Interviewer: The target is sirohydrochlorin cobaltochelatase from Betaproteobacteria. The site spans a helix, the loop and strand after it, and a neighbouring helix and loop. The binder is a nanobody.

Target sequence: MKTRAIVLFAHGARDPRWAEPFNKITERLQSVLIDEEVRLCFLELMKPSLTDTVADIAYLGFKEITIVPLFMAQGGHLREDLPKILAQLREHHPEVKFHQTSAIGDAPELLDAIAQWVINTTRS

Starting binder: QVQLVESGGGSVQAGGSLRLSCVASGDISSILIMGWFRQAPGKEREGVAALSVKYGNTYYADSVKGRFTVSLDNAKNTVYLQMNSLKPEDTALYYCAARRPGTLSGYRPKAYQYWGQGTQVTVSA

Designer: All structures and outcomes here are computed, not measured. Numbering runs sequentially along each chain, without an antibody scheme. Each variant modifies the best design so far, the incumbent.

Interviewer: Binder Arg108, in CDR3, forms a salt bridge with target Glu37 near the like-charged Arg39. What happens to binding with arginine 108 to lysine?

Designer: It probably stays level, so arginine remains. Lysine keeps the salt bridge, which may explain the tie, though binder Asn57 loses its hydrogen bond to the backbone of target Val32.

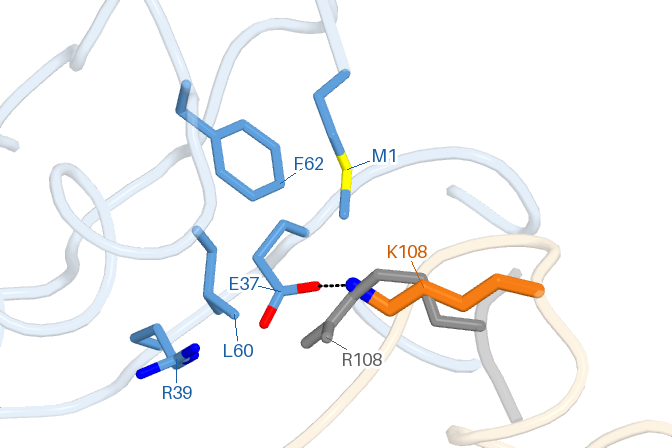
Arginine 108 to lysine near target Glu37 and Arg39, with the old side chain gray, the new orange and target residues blue. Dashes in these pictures mark polar contacts in a single prediction; a bond that most other predictions lack is treated as absent in the text.

Interviewer: Binder Ser52, in CDR2, grazes target Ser31 and Ile34. Verdict on serine 52 to threonine?

Designer: Predicted detrimental, and discarded. No reliable pose emerges; the extra methyl may crowd a tight spot.

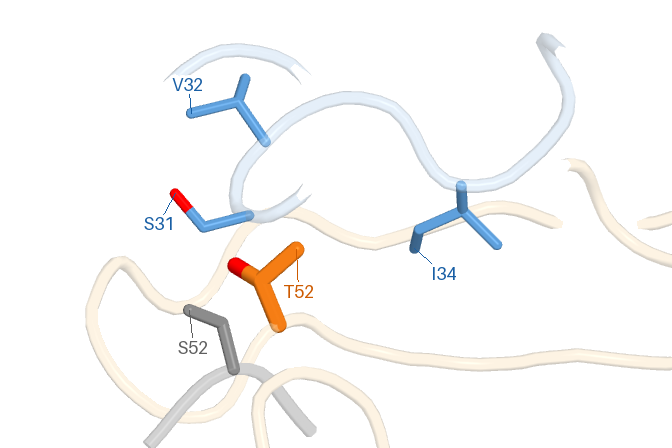
Serine 52 to threonine near target Ser31 and Ile34.

Interviewer: Binder Tyr55 rests on target Ser31 and Val32, Gly102 hydrogen-bonds to target Gln30, Tyr107 meets target Asp35, and Pro109 has no lasting contact. Is the interaction reinforced by tyrosine 55 to arginine, glycine 102 to valine, tyrosine 107 to phenylalanine and proline 109 to arginine?

Designer: No, likely severely undermined, so none is kept. The binder cannot be placed confidently, and no single change can be blamed.

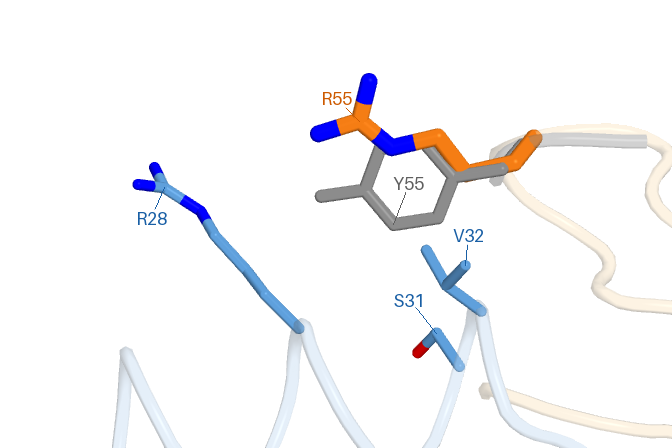
Tyrosine 55 to arginine, overlaid on the earlier design's pose, near target Ser31 and Val32.

Interviewer: Binder Leu104, in CDR3, brushes target Glu37, Arg39 and Asp56. What verdict would you give leucine 104 to tryptophan?

Designer: Neutral; predicted binding is flat, and leucine stays. The larger ring lies against target Asp56 and Leu60, while binder Tyr55 and Ser105 gain hydrogen bonds. These contacts don't explain the tie.

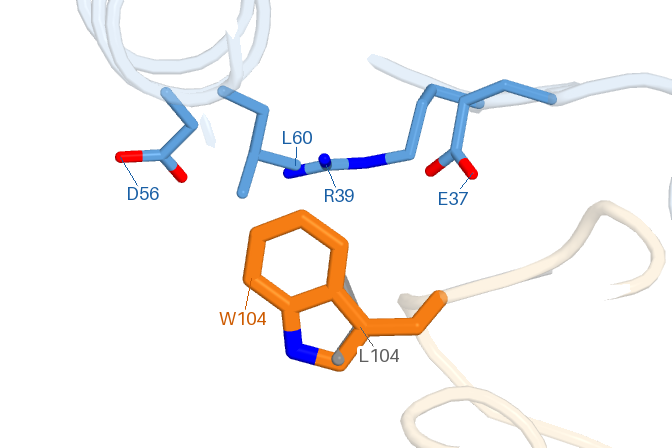
Leucine 104 to tryptophan near target Asp56 and Leu60.

Interviewer: Binder Ile33, in CDR1, touches target Ser31 and Ile34; binder Ile28 and Lys54 make no stable contact. Would isoleucine 28 to threonine, isoleucine 33 to leucine and lysine 54 to arginine alter binding?

Designer: Essentially no difference is expected, so the incumbent stands. Leucine covers the same residues, plausibly an even exchange. At target Gln30, binder Arg99 rearranges its contacts and Gly102 loses its hydrogen bond.

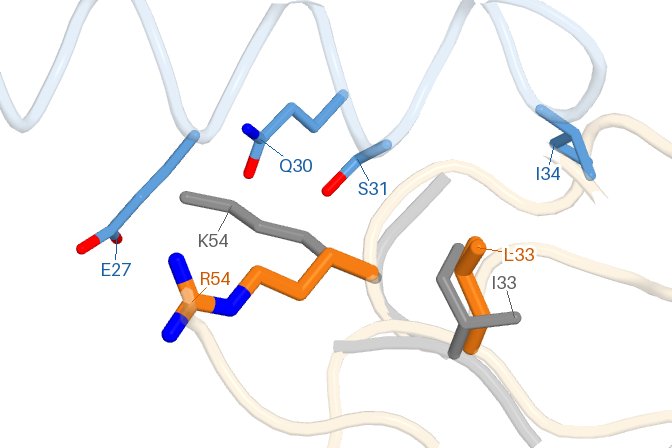
Isoleucine 33 to leucine and lysine 54 to arginine, with target Ser31 and Ile34.

Interviewer: Binder Tyr59, in CDR2, leans on target Ile34 and Asp35. Is tyrosine 59 to histidine a gain, a loss or neutral?

Designer: A predicted gain, and the new incumbent. Histidine keeps both contacts and adds a hydrogen bond to Asp35, suggesting its ring nitrogen suits this acidic loop.

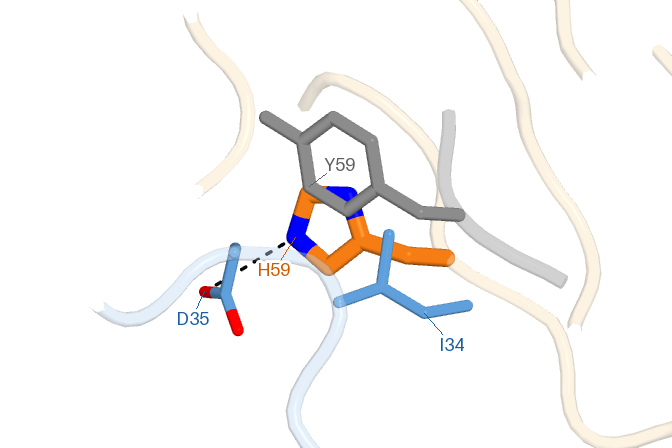
Tyrosine 59 to histidine near target Ile34 and Asp35.

Interviewer: Binder Arg108, still paired with target Glu37, now also touches Phe62. What happens with arginine 108 to tyrosine?

Designer: Binding probably deteriorates sharply, so arginine stays. There is no dependable pose; this incumbent may rely on the salt bridge.

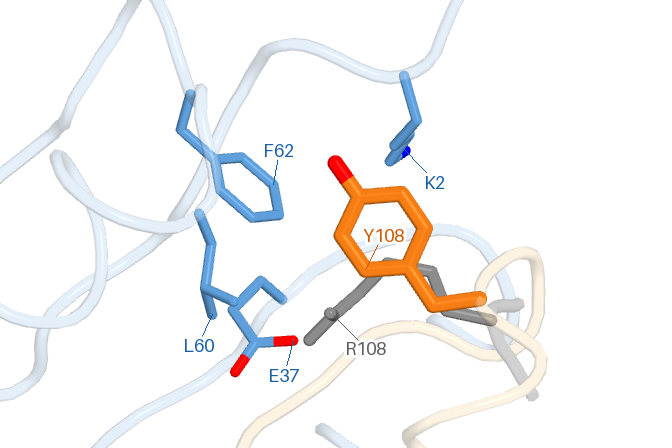
Arginine 108 to tyrosine near target Glu37 and Phe62.

Interviewer: Binder Ile33 and His59 both touch target Ile34, and Arg108 pairs with target Glu37. Verdict on combining isoleucine 33 to leucine, histidine 59 to tyrosine and arginine 108 to tyrosine?

Designer: Detrimental in the prediction, and dropped. Tyr108 hydrogen-bonds to Glu37 and touches target Met1. The salt bridge, position 59's bond to Asp35 and position 33's contact with Ser31 all disappear; any could matter.

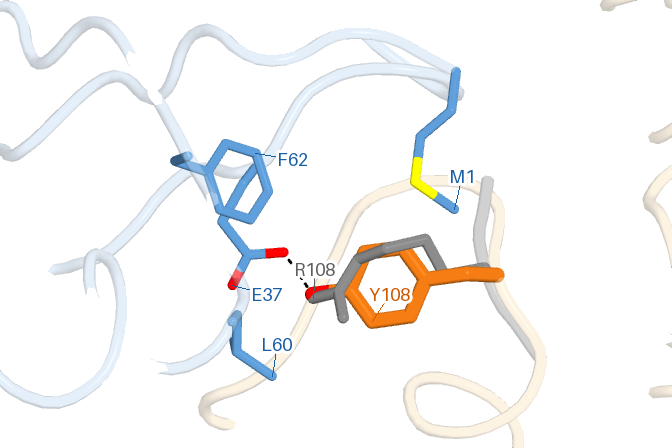
Arginine 108 to tyrosine near target Met1 and Glu37.

Interviewer: Binder Ile33 contacts target Ser31 and Ile34, Thr103 and, faintly, Leu104 meet target Arg39, and Tyr107 lies along target Ile34 and Asp35. Do isoleucine 33 to valine, threonine 103 to lysine, leucine 104 to phenylalanine and tyrosine 107 to phenylalanine reinforce the interaction?

Designer: Yes, likely reinforced, and all are carried forward. Lys103 forms a salt bridge with target Asp56, despite nearby Arg39, and Phe104 settles against Arg39 and Leu60. Val33 retains only Ile34, while Phe107 keeps tyrosine's contacts. Added nonpolar packing may help, but the credit belongs to the group.

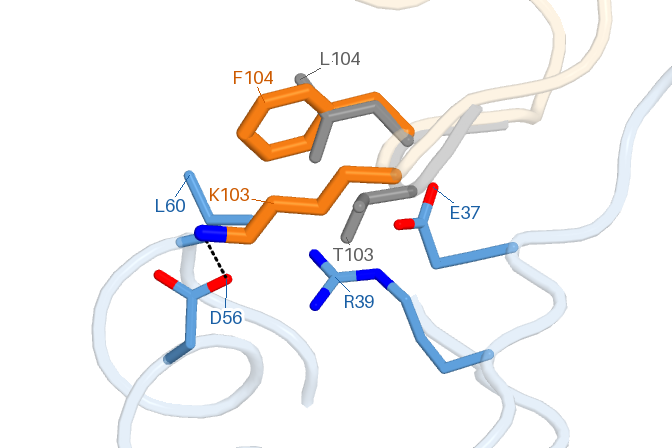
Threonine 103 to lysine and leucine 104 to phenylalanine near target Arg39, Asp56 and Leu60.

Interviewer: Binder Ser52 now hydrogen-bonds to the backbone of target Ser31. What verdict would you give serine 52 to alanine?

Designer: Unfavourable; predicted binding falls steeply, and serine stays. Alanine touches target Ile34 but lacks the hydroxyl, which this incumbent appears to need.

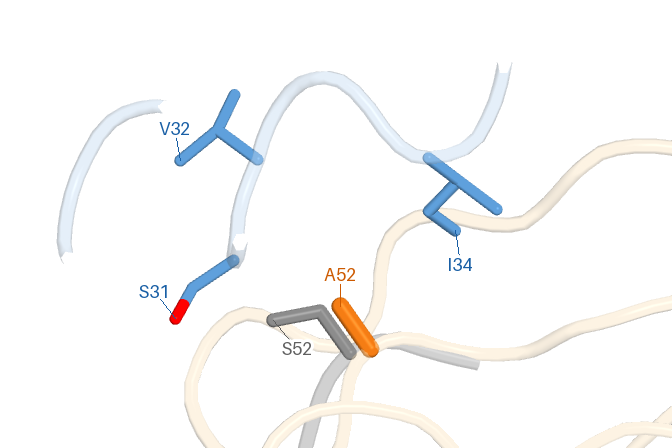
Serine 52 to alanine near target Ser31 and Ile34.

Interviewer: Binder Arg108 now touches target Met1 and Phe62, still pairing with Glu37 beside Arg39. Would arginine 108 to tyrosine make this incumbent bind differently?

Designer: Yes, more strongly in the model, so it is adopted. Tyrosine hydrogen-bonds to Glu37, lies against Glu37 and Phe62, and removes a positive charge near Arg39. Since it hurt earlier, its value apparently depends on context, perhaps the altered CDR3 neighbours.

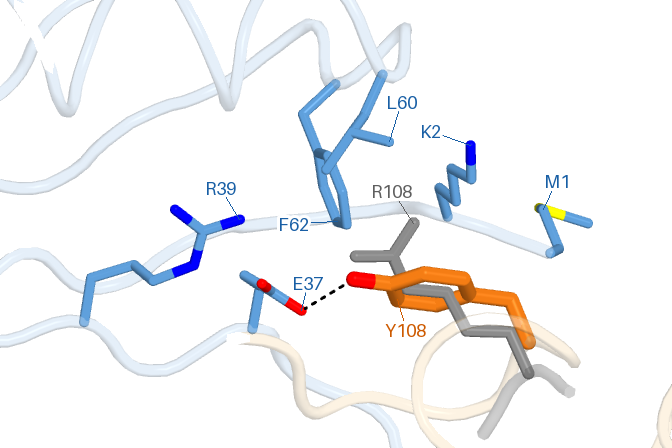
Arginine 108 to tyrosine near target Glu37, Arg39 and Phe62.

Interviewer: Binder Leu32, in CDR1, sits on the target helix at Glu27, Gln30 and Ser31. Label leucine 32 to arginine as gain, loss or neutral.

Designer: Neutral, as computed, and not kept. Arginine retains only Ser31, suggesting leucine's other contacts contribute little.

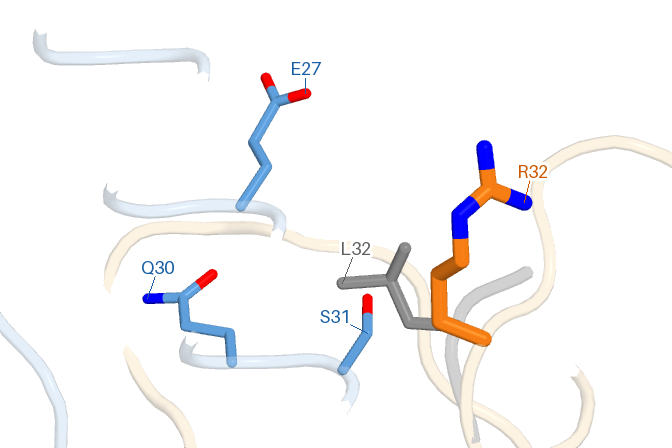
Leucine 32 to arginine near target Glu27, Gln30 and Ser31.

Interviewer: Binder Ala50 and Leu51 skim target Ile34, while Lys103 engages target Arg39 and Asp56. What happens with alanine 50 to valine, leucine 51 to tryptophan and lysine 103 to asparagine?

Designer: Binding probably deteriorates greatly; the incumbent holds. Asn103 keeps only its backbone bond to Arg39. Val50 meets Ile34 as Val33 loses it, and binder Arg99 loses its bond to target Gln30. Added CDR2 bulk may disturb the fit, though no change is isolated.

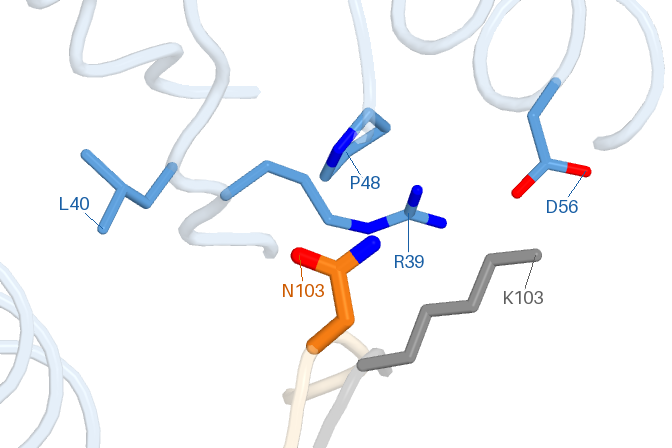
Lysine 103 to asparagine near target Arg39 and Asp56.

Interviewer: Verdict on lysine 103 to threonine alone, given that binder lysine's salt bridge with target Asp56?

Designer: Predicted neutral, so lysine remains. Threonine loses the bridge but keeps the backbone bond and packing with target Arg39, so the charge pair looks dispensable.

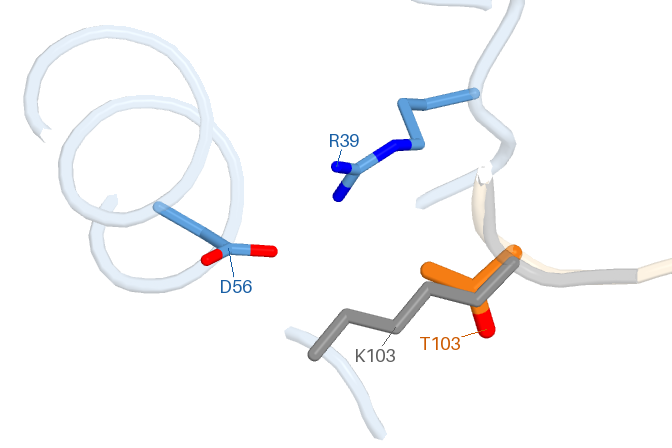
Lysine 103 to threonine near target Arg39 and Asp56.

Interviewer: Binder Lys54, in CDR2, only just reaches target Ser31. Does lysine 54 to tyrosine reinforce the interaction?

Designer: No, likely left as is, and lysine stays. Tyrosine's contact is equally faint, suggesting a peripheral position.

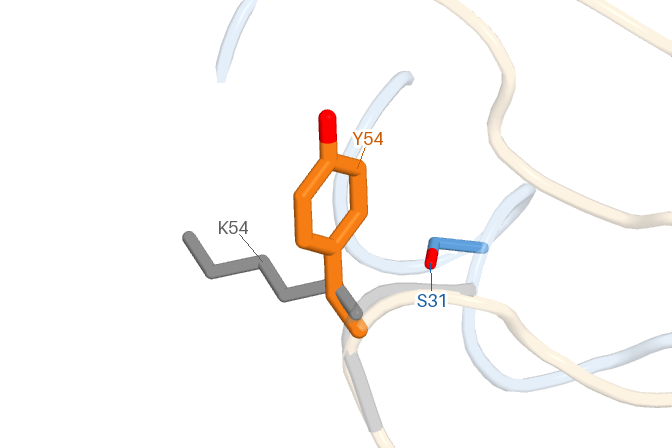
Lysine 54 to tyrosine near target Ser31.

Interviewer: Binder Leu32 rests on the target helix, Ser52 hydrogen-bonds to target Ser31, and Tyr112 grazes target Ile34. What verdict would you give leucine 32 to arginine, serine 52 to alanine and tyrosine 112 to phenylalanine?

Designer: Favourable; predicted binding goes up, making this the incumbent. Arg32 touches Ser31, Ala52 meets Ile34, and Phe112 has no persistent contact. Binder Arg99 gains a bond to the backbone of target Leu33, while Lys103 and Ser105 shed some contacts. Earlier, Arg32 alone was neutral and Ala52 very harmful, so the interface may settle differently here; the contacts don't fully explain it.

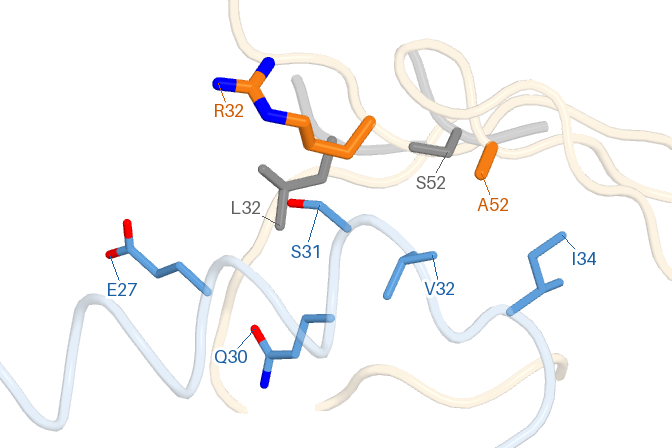
Serine 52 to alanine and leucine 32 to arginine near target Ser31 and Ile34.

Interviewer: Binder Tyr108 hydrogen-bonds to target Glu37 and lies against it and Phe62. Is tyrosine 108 to histidine a gain, a loss or neutral?

Designer: A predicted loss, so tyrosine stays. Histidine keeps the hydrogen bond but loses the packing, suggesting the larger ring matters here.

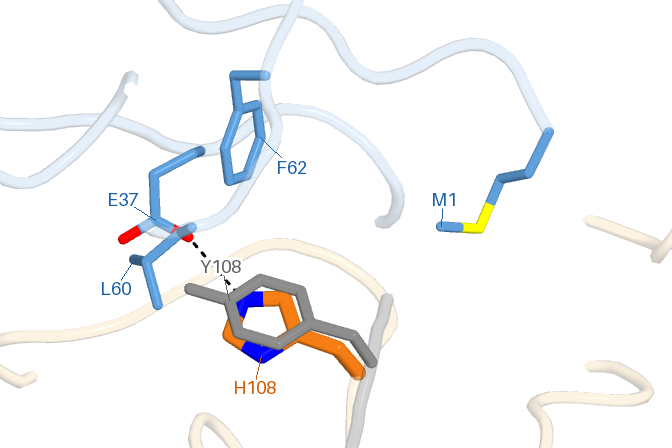
Tyrosine 108 to histidine near target Glu37 and Phe62.

Interviewer: Binder Ser105 touches target Gln30 and hydrogen-bonds to Glu37 and the Val38 backbone. What happens with serine 105 to glycine?

Designer: Binding probably deteriorates, and serine is retained. Of those contacts, only the backbone bond to Glu37 survives, and binder Gly106 switches its bond from target Glu37 to Glu36. The hydroxyl plausibly pins CDR3 to the strand.

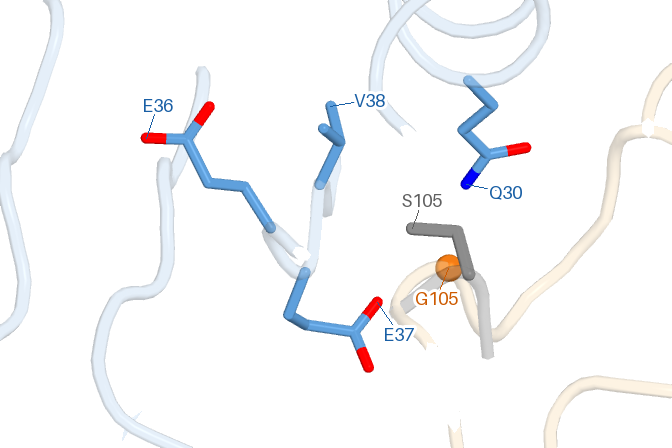
Serine 105 to glycine near target Gln30, Glu37 and Val38.

Interviewer: Which design is best overall?

Designer: The one carrying Arg32, Val33, Ala52, His59, Lys103, Phe104, Phe107, Tyr108 and Phe112. It has a confidently modelled interface and is predicted to bind far better than the start.

Final binder: QVQLVESGGGSVQAGGSLRLSCVASGDISSIRVMGWFRQAPGKEREGVAALAVKYGNTHYADSVKGRFTVSLDNAKNTVYLQMNSLKPEDTALYYCAARRPGKFSGFYPKAFQYWGQGTQVTVSA

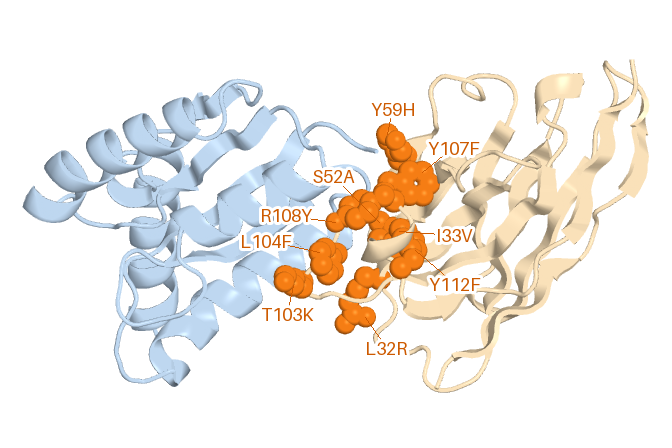
The final complex, with the target pale blue, the binder pale orange and side chains differing from the start as orange spheres.

Interviewer: What does this target want from a binder?

Designer: The predictions favour a CDR3 hydrogen-bonded along target Gln30 to Arg39, through its own backbone and the side chains of Arg99 and Ser105. They favour surrounding target Ile34 with compact Val33 and Ala52 and the rings of His59 and Phe107. Aromatics at binder 104 and 108 suit target Leu60 and Phe62, while 32, 54 and 103 tolerate some variation.

They disfavour glycine at 105, histidine at 108, threonine at 52 and possibly extra bulk at 50 and 51. Ala52 and Tyr108 are favoured only in suitable company, so avoid transferring either alone.